# Editing a minibinder against a bacterial DNA methyltransferase

Target methyltransferase: MNLPNKKYNIIYADPPWSYGFNWGNGAANNDYKTMSLDEIKQLPIQNISSENCQLYLWTTNPFLVSGEAIEVVKSWGFTPKQLLTWAKTYHNGELEMGMGYYYRNSTEHIIYAIKGKVKLLNKNTKNLHIVINPKKHSKKPDYFRDMIVRCSGDLPRIELFAREKAEGWDSWGLEV

Starting binder: SEKEKELRALIEFLRVAISLIKDWLEAAKQTDDEKLKEQIMEDIEGTIEDMEKAIKAIEKILQ

In silico complex, binder last:
């Protein structure tokens, strides 16, 4: 499955991480394949990134604290800069209680990384995003696509490992 | 020993999953919010599915 023959200023990705010996939560009716760390790192992301490019890479807490997600960012040619946090809530605003081997898990994170020079349009958007978990097929909230466009502007953009098409985004993945 | 490492990880996952389901059931007992109860039930059901997959993985290792 080949990446598009096109350059982007924004890359938004939710790789299907392989857990190895650590079994994590699967979504009901999840048909996706996982990829090894090496397979993810070898994706030719540099072929689709413009000289000035933002990367928004989803990661779970284990892959973040192990350094493995950072290895992916660097192998794709980006410099990690900041962490954006999704604080997952139930419908009533209370923090979700999720799987965790030590503490119950309520968060997922985006590693924000850049290549070249990047200037955001919005100076007051915070790095913590409290958003209801949609609870559908490991789907991330639509909120994050909207936040990225609001802060970055109308730039060429692609979602990798997309589960659905979204207006204004090219998409790449087994489900699209 | 790779089989032993994988078995240990699967058993630990099952132990943690059972503990989490107990916490979810207690949370469901403590609320009158029916939509919250539904969200908790969905979490429980998804975790049970993962536990079933873990059991199948154990069975495959022990073949």
């Amino acid at each position: 499955m080949n990446l598009p023959n096109k350059k982007y200023n924004i890359i938004y990705a939710d790789p299907p991480w392989s857990y190895g010996f650590n079994w994590g939560n699967g979504a009901a009716n999840n048909d996706y394949k996982t990829m090894s760390l090496d397979e993810i790192k070898q994706l030719p992301i540099q072929n689709i990134s413009s000289e000035n490019c933002q990367l928004y890479l989803w990661t779970t807490n284990p892959f973040l604290v192990s350094g493995e997600a950072i290895e992916v960012v660097k192998s794709w040619g980006f410099t990690p800069k900041q962490l954006l946090t999704w604080a997952k809530t139930y419908h009533n605003g209370e923090l979700e209680m999720g799987m965790g081997y030590y503490y119950r898990n309520s968060t997922e994170h985006i590693i924000y990384a850049i290549k070249g020079k990047v200037k955001l349009l919005n100076k007051n958007t915070k790095n913590l995003h409290i958003v209801i978990n949609p609870k559908k097929h490991s789907k991330k909230p639509d909120y994050f696509r909207d936040m990225i466009v609001r802060c970055s502007g109308d730039l060429p953009r692609i979602e990798l490992f997309a589960r659905e098409k979204a207006e204004g985004w090219d998409s790449w993945g087994l489900e699209v | 020993s790779e089989k032993e490492k994988e078995l240990r990880a699967l058993i630990e996952f099952l132990r943690v999953a059972i503990s989490l389901i107990k916490d979810w059931l207690e949370a469901a007992k403590q609320t009158d919010d029916e939509k919250l109860k539904e969200q908790i039930m969905e979490d429980i059901e998804g975790t049970i599915e993962d536990m079933e997959k873990a059991i199948k993985a154990i069975e495959k290792i022990l073949q």

The binder's two helices lie against a site made mostly of loops, including target Trp23, Tyr90, His91 and the stretch from Met97 to Arg104. All structures and outcomes here come from computer predictions, not measurements. Residues belong to the binder unless marked as the target's.

## 1. E6L

Problem: With E6L, would the design be a poorer binder?

Solution: Yes, a poorer one is predicted. Neither Glu6 nor Leu6, in helix 1, keeps steady contact with the target. The pose changes, but local contacts do not explain why. The starting design remains the incumbent, the best so far.

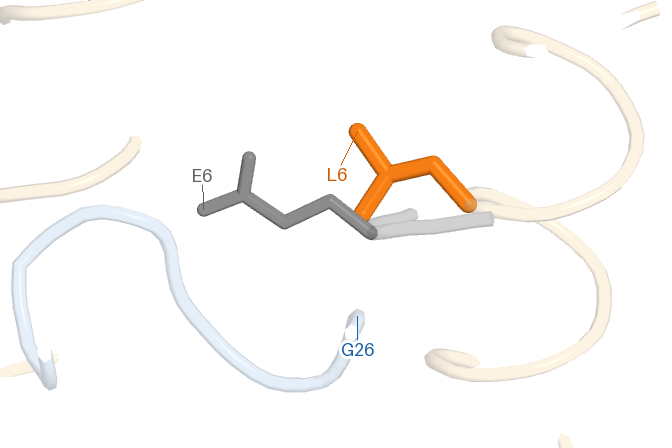
E6L near target Gly26, with the old binder overlaid on the new pose, the old side chain gray, the new orange and the target blue. Here and below, any dashes link polar atoms that lie close in one sampled model; the text follows the consensus of the predictions, so the two can differ.

## 2. W24Y

Problem: Is W24Y expected to increase affinity?

Solution: Yes, an increase is expected, and the edit is kept. In helix 1, both rings rest against target Met97 and hydrogen-bond to its backbone. The smaller tyrosine may fit more comfortably, though the contacts show no clear advantage.

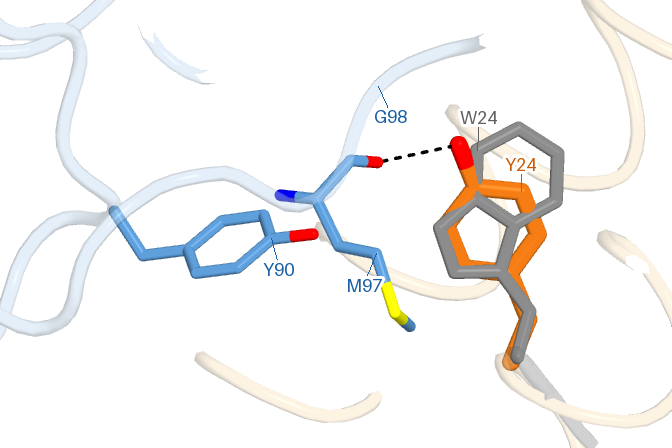
W24Y with target Tyr90, Met97 and Gly98.

## 3. K35I+Q39E

Problem: How should K35I+Q39E rank against the incumbent?

Solution: Above it in predicted binding, so both helix 2 edits carry forward. Ile35 touches target His91, as lysine did. Glu39 keeps glutamine's packing against target Tyr90 and His91 and its bond to the latter's backbone, while adding a hydrogen bond to that histidine. This may help, but neither edit is tested alone.

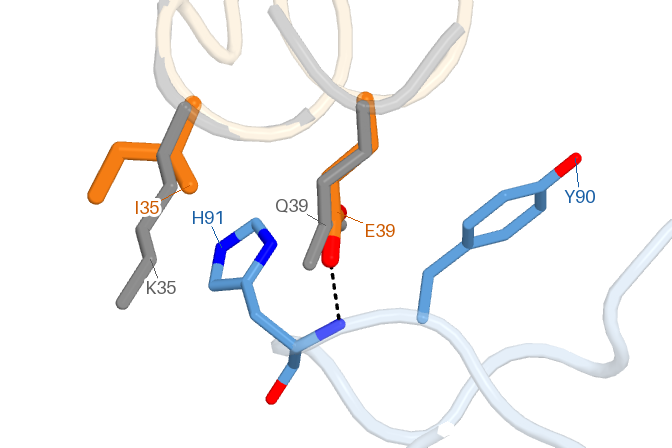
K35I+Q39E with target Tyr90 and His91.

## 4. L36K+E39I

Problem: Does L36K+E39I gain or lose affinity?

Solution: It is predicted to lose a great deal. Lys36 trades leucine's packing against target Tyr90 for a salt bridge to target Glu94. Ile39 cannot make glutamate's hydrogen bonds to target His91, and Asp33 and Ile35 also let go of it. The bridge apparently cannot compensate.

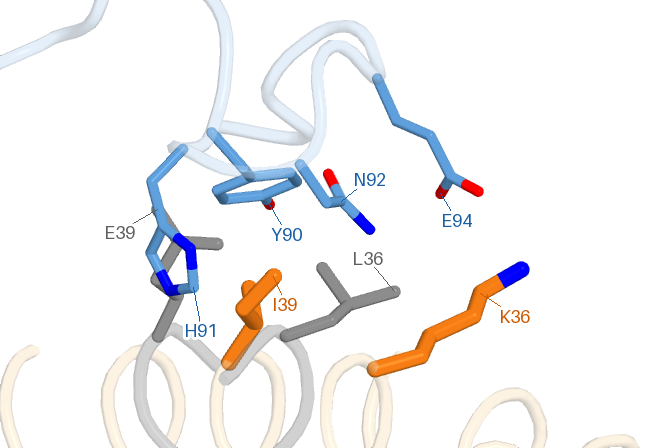
L36K+E39I with target Tyr90, His91, Asn92 and Glu94.

## 5. E12R+D50T

Problem: Would E12R+D50T make a poorer binder?

Solution: No, predicted binding is about as good as before, and the incumbent stays. Position 12 lies against target Tyr101 with either charge, suggesting that charge matters little there. Thr50 rests on target Ala28, which aspartate only grazed.

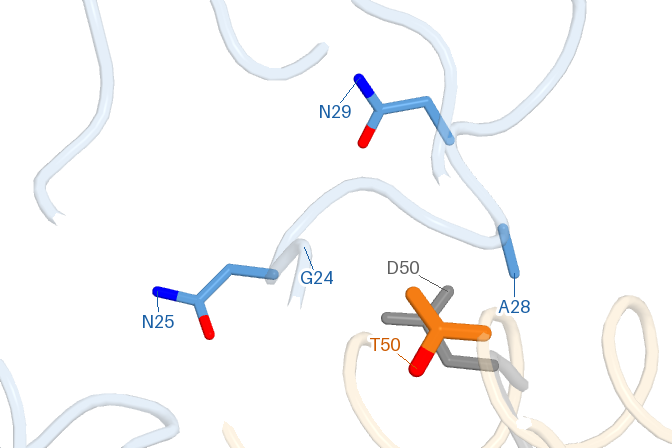
D50T with target Gly24, Asn25, Ala28 and Asn29.

## 6. A27K

Problem: Should A27K raise affinity?

Solution: Yes, a rise is predicted, and this variant becomes the incumbent. Ala27, in helix 1, has no lasting target contact. The longer, positive lysine reaches target Tyr90 and forms a salt bridge with target Glu94, probably helping by extending the interface.

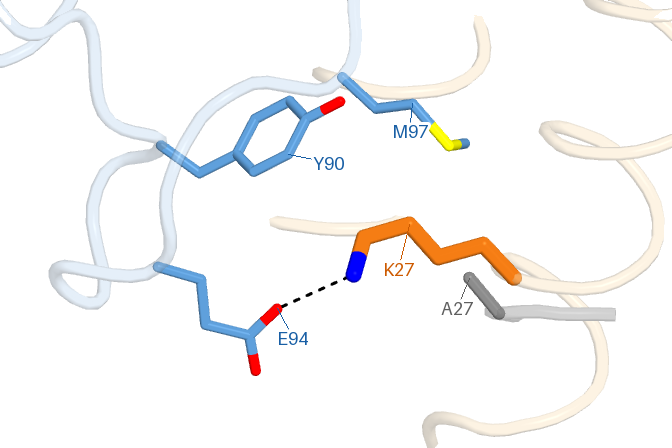
A27K with target Tyr90, Glu94 and Met97.

## 7. K27R

Problem: Where does K27R rank?

Solution: Level with the incumbent in predicted binding, so lysine stays. Arginine keeps the bridge to target Glu94 but loses contact with target Tyr90, suggesting that the charge is the useful part.

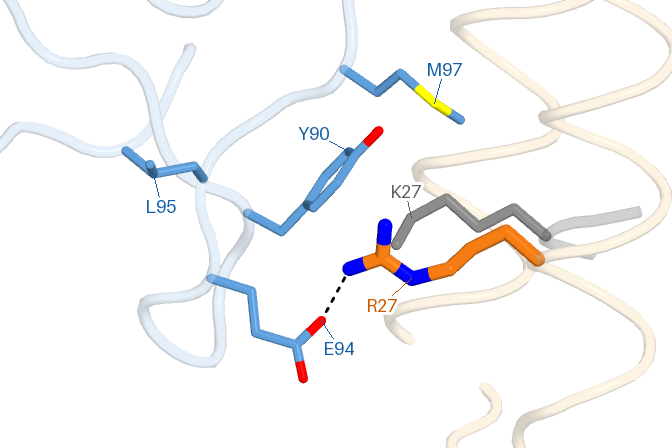
K27R with target Tyr90, Glu94, Leu95 and Met97.

## 8. E39L

Problem: Is affinity gained or lost with E39L?

Solution: A large loss is predicted. Leucine still touches target Tyr90 and His91, but loses the hydrogen bond to the histidine's backbone and the contact with target Lys135. Together with variant 4, this suggests that position 39 needs a polar group.

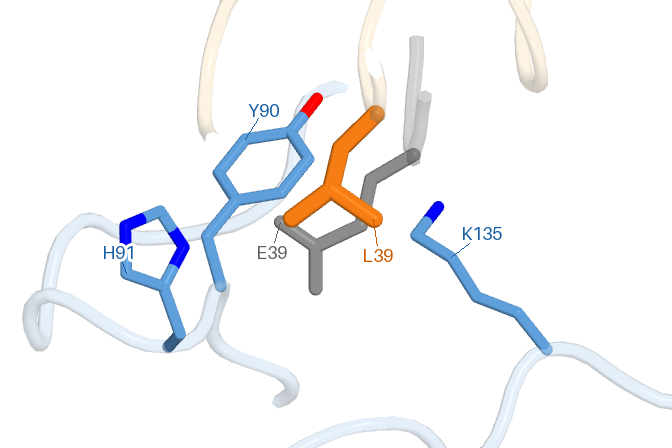
E39L with target Tyr90, His91 and Lys135.

## 9. L10M

Problem: Suppose L10M were present. Would binding suffer?

Solution: No, it is modelled as about the same, and leucine stays. Both hydrophobic side chains sit against target Trp23, which seems to accept either shape.

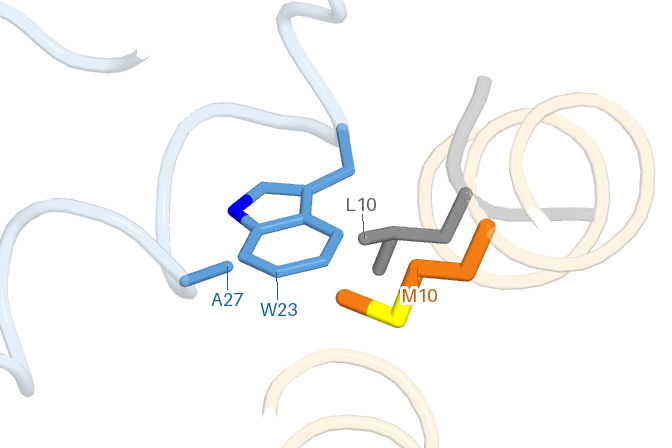
L10M with target Trp23 and Ala27.

## 10. S19N

Problem: Is S19N expected to strengthen binding?

Solution: No real change is expected, and serine stays. Asparagine merely brushes target Arg104, giving up serine's hydrogen bond to it. That bond therefore looks dispensable.

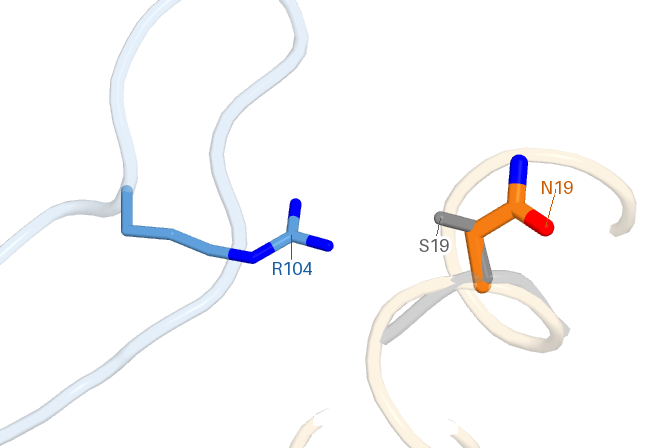
S19N with target Arg104.

## 11. F13Y+L20F

Problem: How does F13Y+L20F rank against the incumbent?

Solution: Below it in predicted binding. In helix 1, Tyr13 loses contact with target Gly24, while Phe20 touches target Gly100 instead of Gly98. The pose shifts, and Val16 leaves target Met99. The ring at position 20 may be too bulky, though the pair cannot establish that.

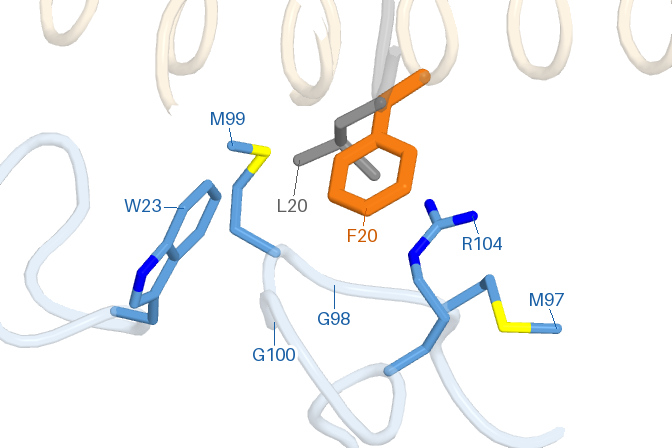
L20F with target Gly98, Met99, Gly100 and Arg104.

## 12. L20P

Problem: Does L20P lose or gain affinity?

Solution: It is predicted to lose heavily. Proline gives up target Gly98, the pose shifts, and Val16 and Asp23 part from target Met99 and Met97, respectively. Lacking a backbone amide hydrogen, proline probably also disturbs the helix.

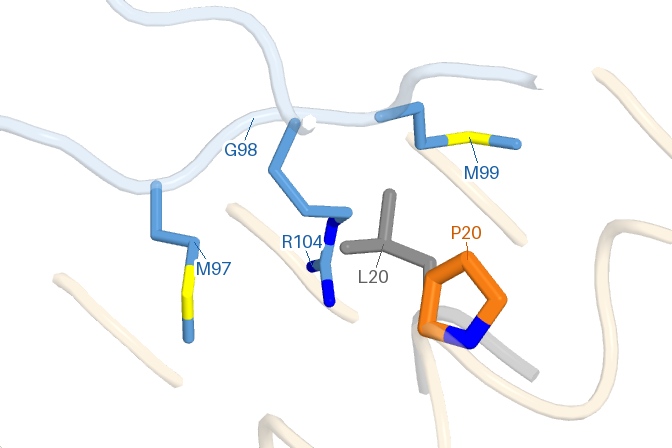
L20P with target Met97, Gly98, Met99 and Arg104.

## 13. L20Y

Problem: Would L20Y leave the design a poorer binder?

Solution: Yes, according to the prediction. Tyrosine gains a hydrogen bond to the backbone of target Gly100 but leaves target Gly98. As the pose shifts, Leu10 loses target Trp23 and Val16 loses target Met99. The new bond seemingly cannot repay the disrupted packing.

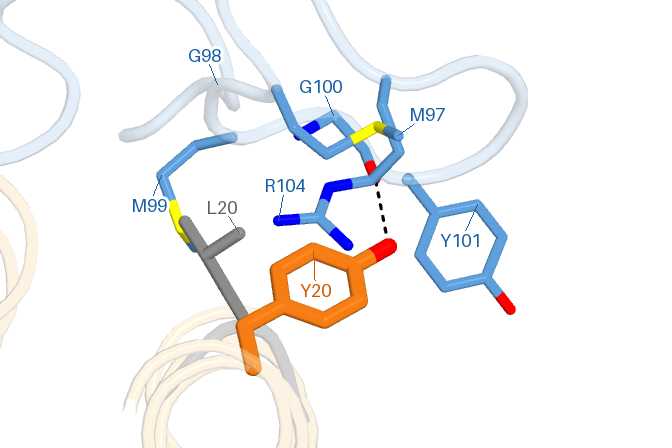
L20Y with target Met97 through Tyr101 and Arg104.

## 14. K53N

Problem: Should K53N increase affinity?

Solution: No, little change is expected, and lysine stays. This helix 2 position exchanges contacts with target Trp23 and Asn30 for packing and a hydrogen bond with target Asn29, apparently an even trade.

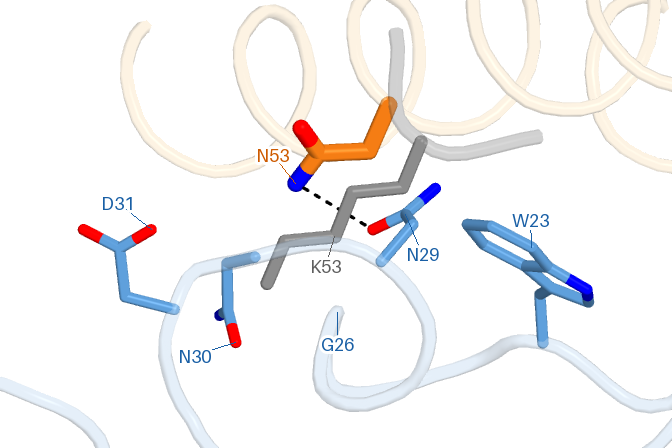
K53N with target Trp23, Asn29 and Asn30.

## 15. L20M+I35T

Problem: Where does L20M+I35T rank?

Solution: Far below the incumbent in predicted binding. Both positions keep their partners, although Leu10, Val16 and Ser19 lose contacts with target Trp23, Tyr101 and Arg104, respectively. Methionine may seat the helix differently, or the smaller, polar threonine may cover target His91 poorly. The contacts do not settle which.

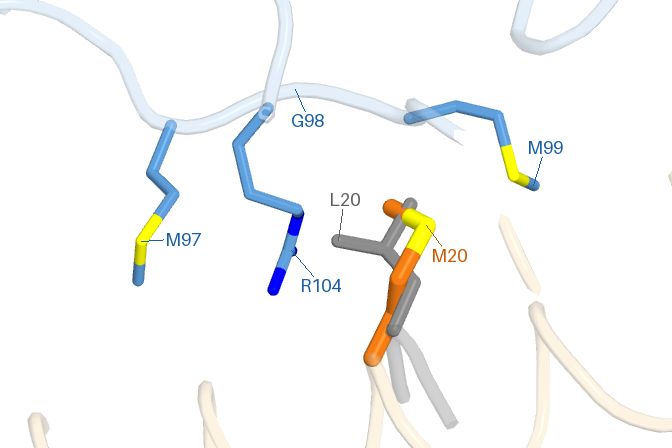
L20M with target Met97, Gly98, Met99 and Arg104.

## 16. F13Y+R15E

Problem: Does F13Y+R15E gain or lose affinity?

Solution: Neither is predicted, and the incumbent stays. Tyr13 keeps target Met99 and swaps target Trp23 and Gly24 for target Phe21 and Tyr101. Position 15 has no steady partner either way. This tolerance points to L20F as the likelier problem in variant 11.

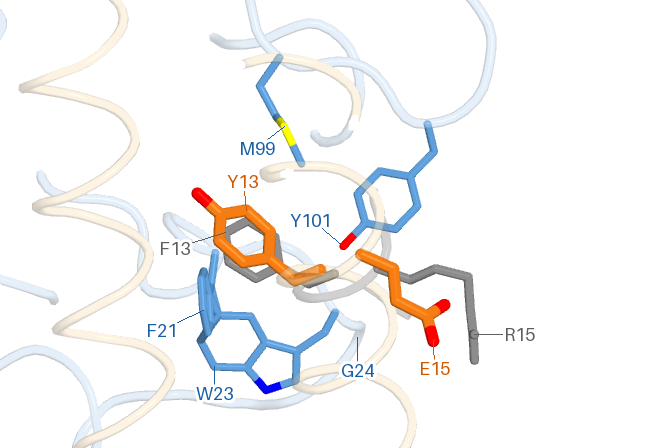
F13Y+R15E with target Phe21, Trp23, Gly24, Met99 and Tyr101.

## 17. K27E+D50L

Problem: Suppose K27E+D50L were present. Would binding weaken?

Solution: Yes, weaker binding is predicted. Glu27 replaces the salt bridge with a negative charge beside target Glu94, itself negative, and loses target Tyr90. Leu50 picks up target Tyr19. Repulsion is a plausible cause, although neither edit is isolated.

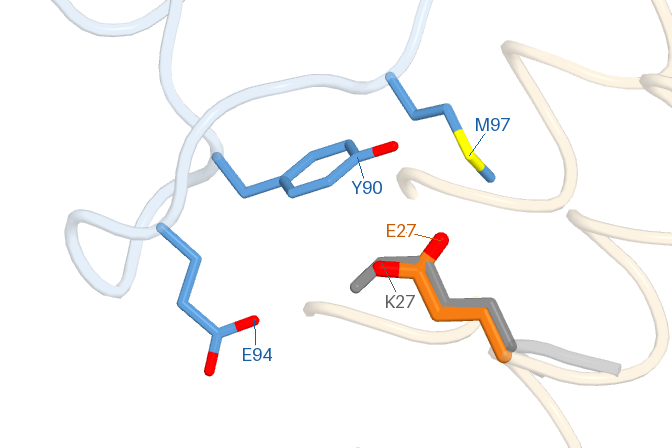
K27E with target Tyr90, Glu94 and Met97.

## 18. A9G

Problem: Is A9G expected to improve affinity?

Solution: No, it is expected to stay about the same, and alanine is retained. Ala9 only skims target Tyr101, and glycine is similarly peripheral, so the methyl group probably contributes little.

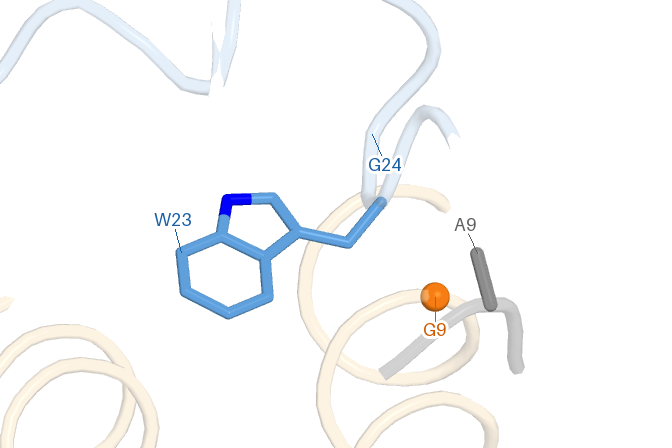
A9G with target Trp23 and Gly24.

## 19. Y24L+L36V

Problem: How should Y24L+L36V rank against the incumbent?

Solution: Below it in predicted binding. Leu24 still touches target Met97 but cannot make tyrosine's hydrogen bond to its backbone. Val36 keeps target Tyr90 and adds target Asn92, while Asp33 loses its bond to target His91. The missing bonds may explain the decline, and either edit could contribute.

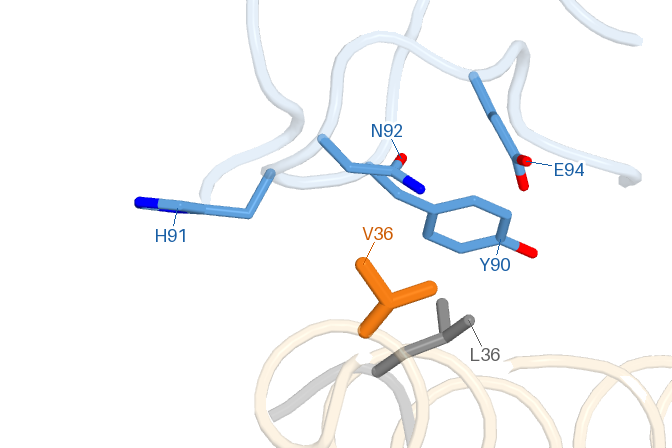
L36V with target Tyr90, His91, Asn92 and Glu94.

## What does this target want from a binder?

The best design is variant 6, which carries W24Y+A27K+K35I+Q39E. Its interface is confidently modelled, and its predicted binding is far better than the starting design's.

Final binder: SEKEKELRALIEFLRVAISLIKDYLEKAKQTDDEILKEEIMEDIEGTIEDMEKAIKAIEKILQ

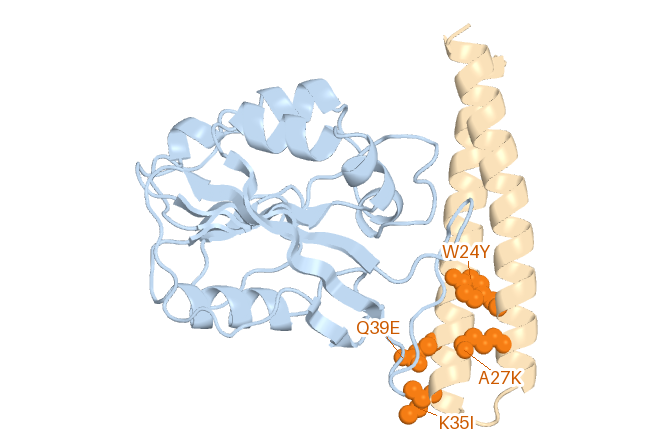
The final complex, with the target pale blue, the binder pale orange and the changed side chains as orange spheres.

On helix 1, the predictions favor hydrophobic side chains at positions 10, 13 and 16, covering target Trp23, Met99 and Tyr101, and leucine at 20, against target Gly98, Met99 and Arg104. They prefer tyrosine at 24, which both packs and hydrogen-bonds with target Met97, and lysine or arginine at 27, facing target Glu94.

On helix 2, they favor a hydrogen-bonding glutamate at 39, with Ile35 and Leu36 alongside it around target Tyr90 and His91. The final model also retains salt bridges from Asp23 to target Arg104 and from Asp43 to target Lys135, though no edit tests them. Positions 9, 12, 15, 19, 50 and 53 appear to allow some variation.

The predictions argue against proline or aromatic rings at 20 and against purely hydrophobic side chains at 39. Leucine at 6 also fares poorly. Paired edits suggest caution with methionine at 20, threonine at 35, a negative charge at 27 and loss of the hydrogen bond at 24.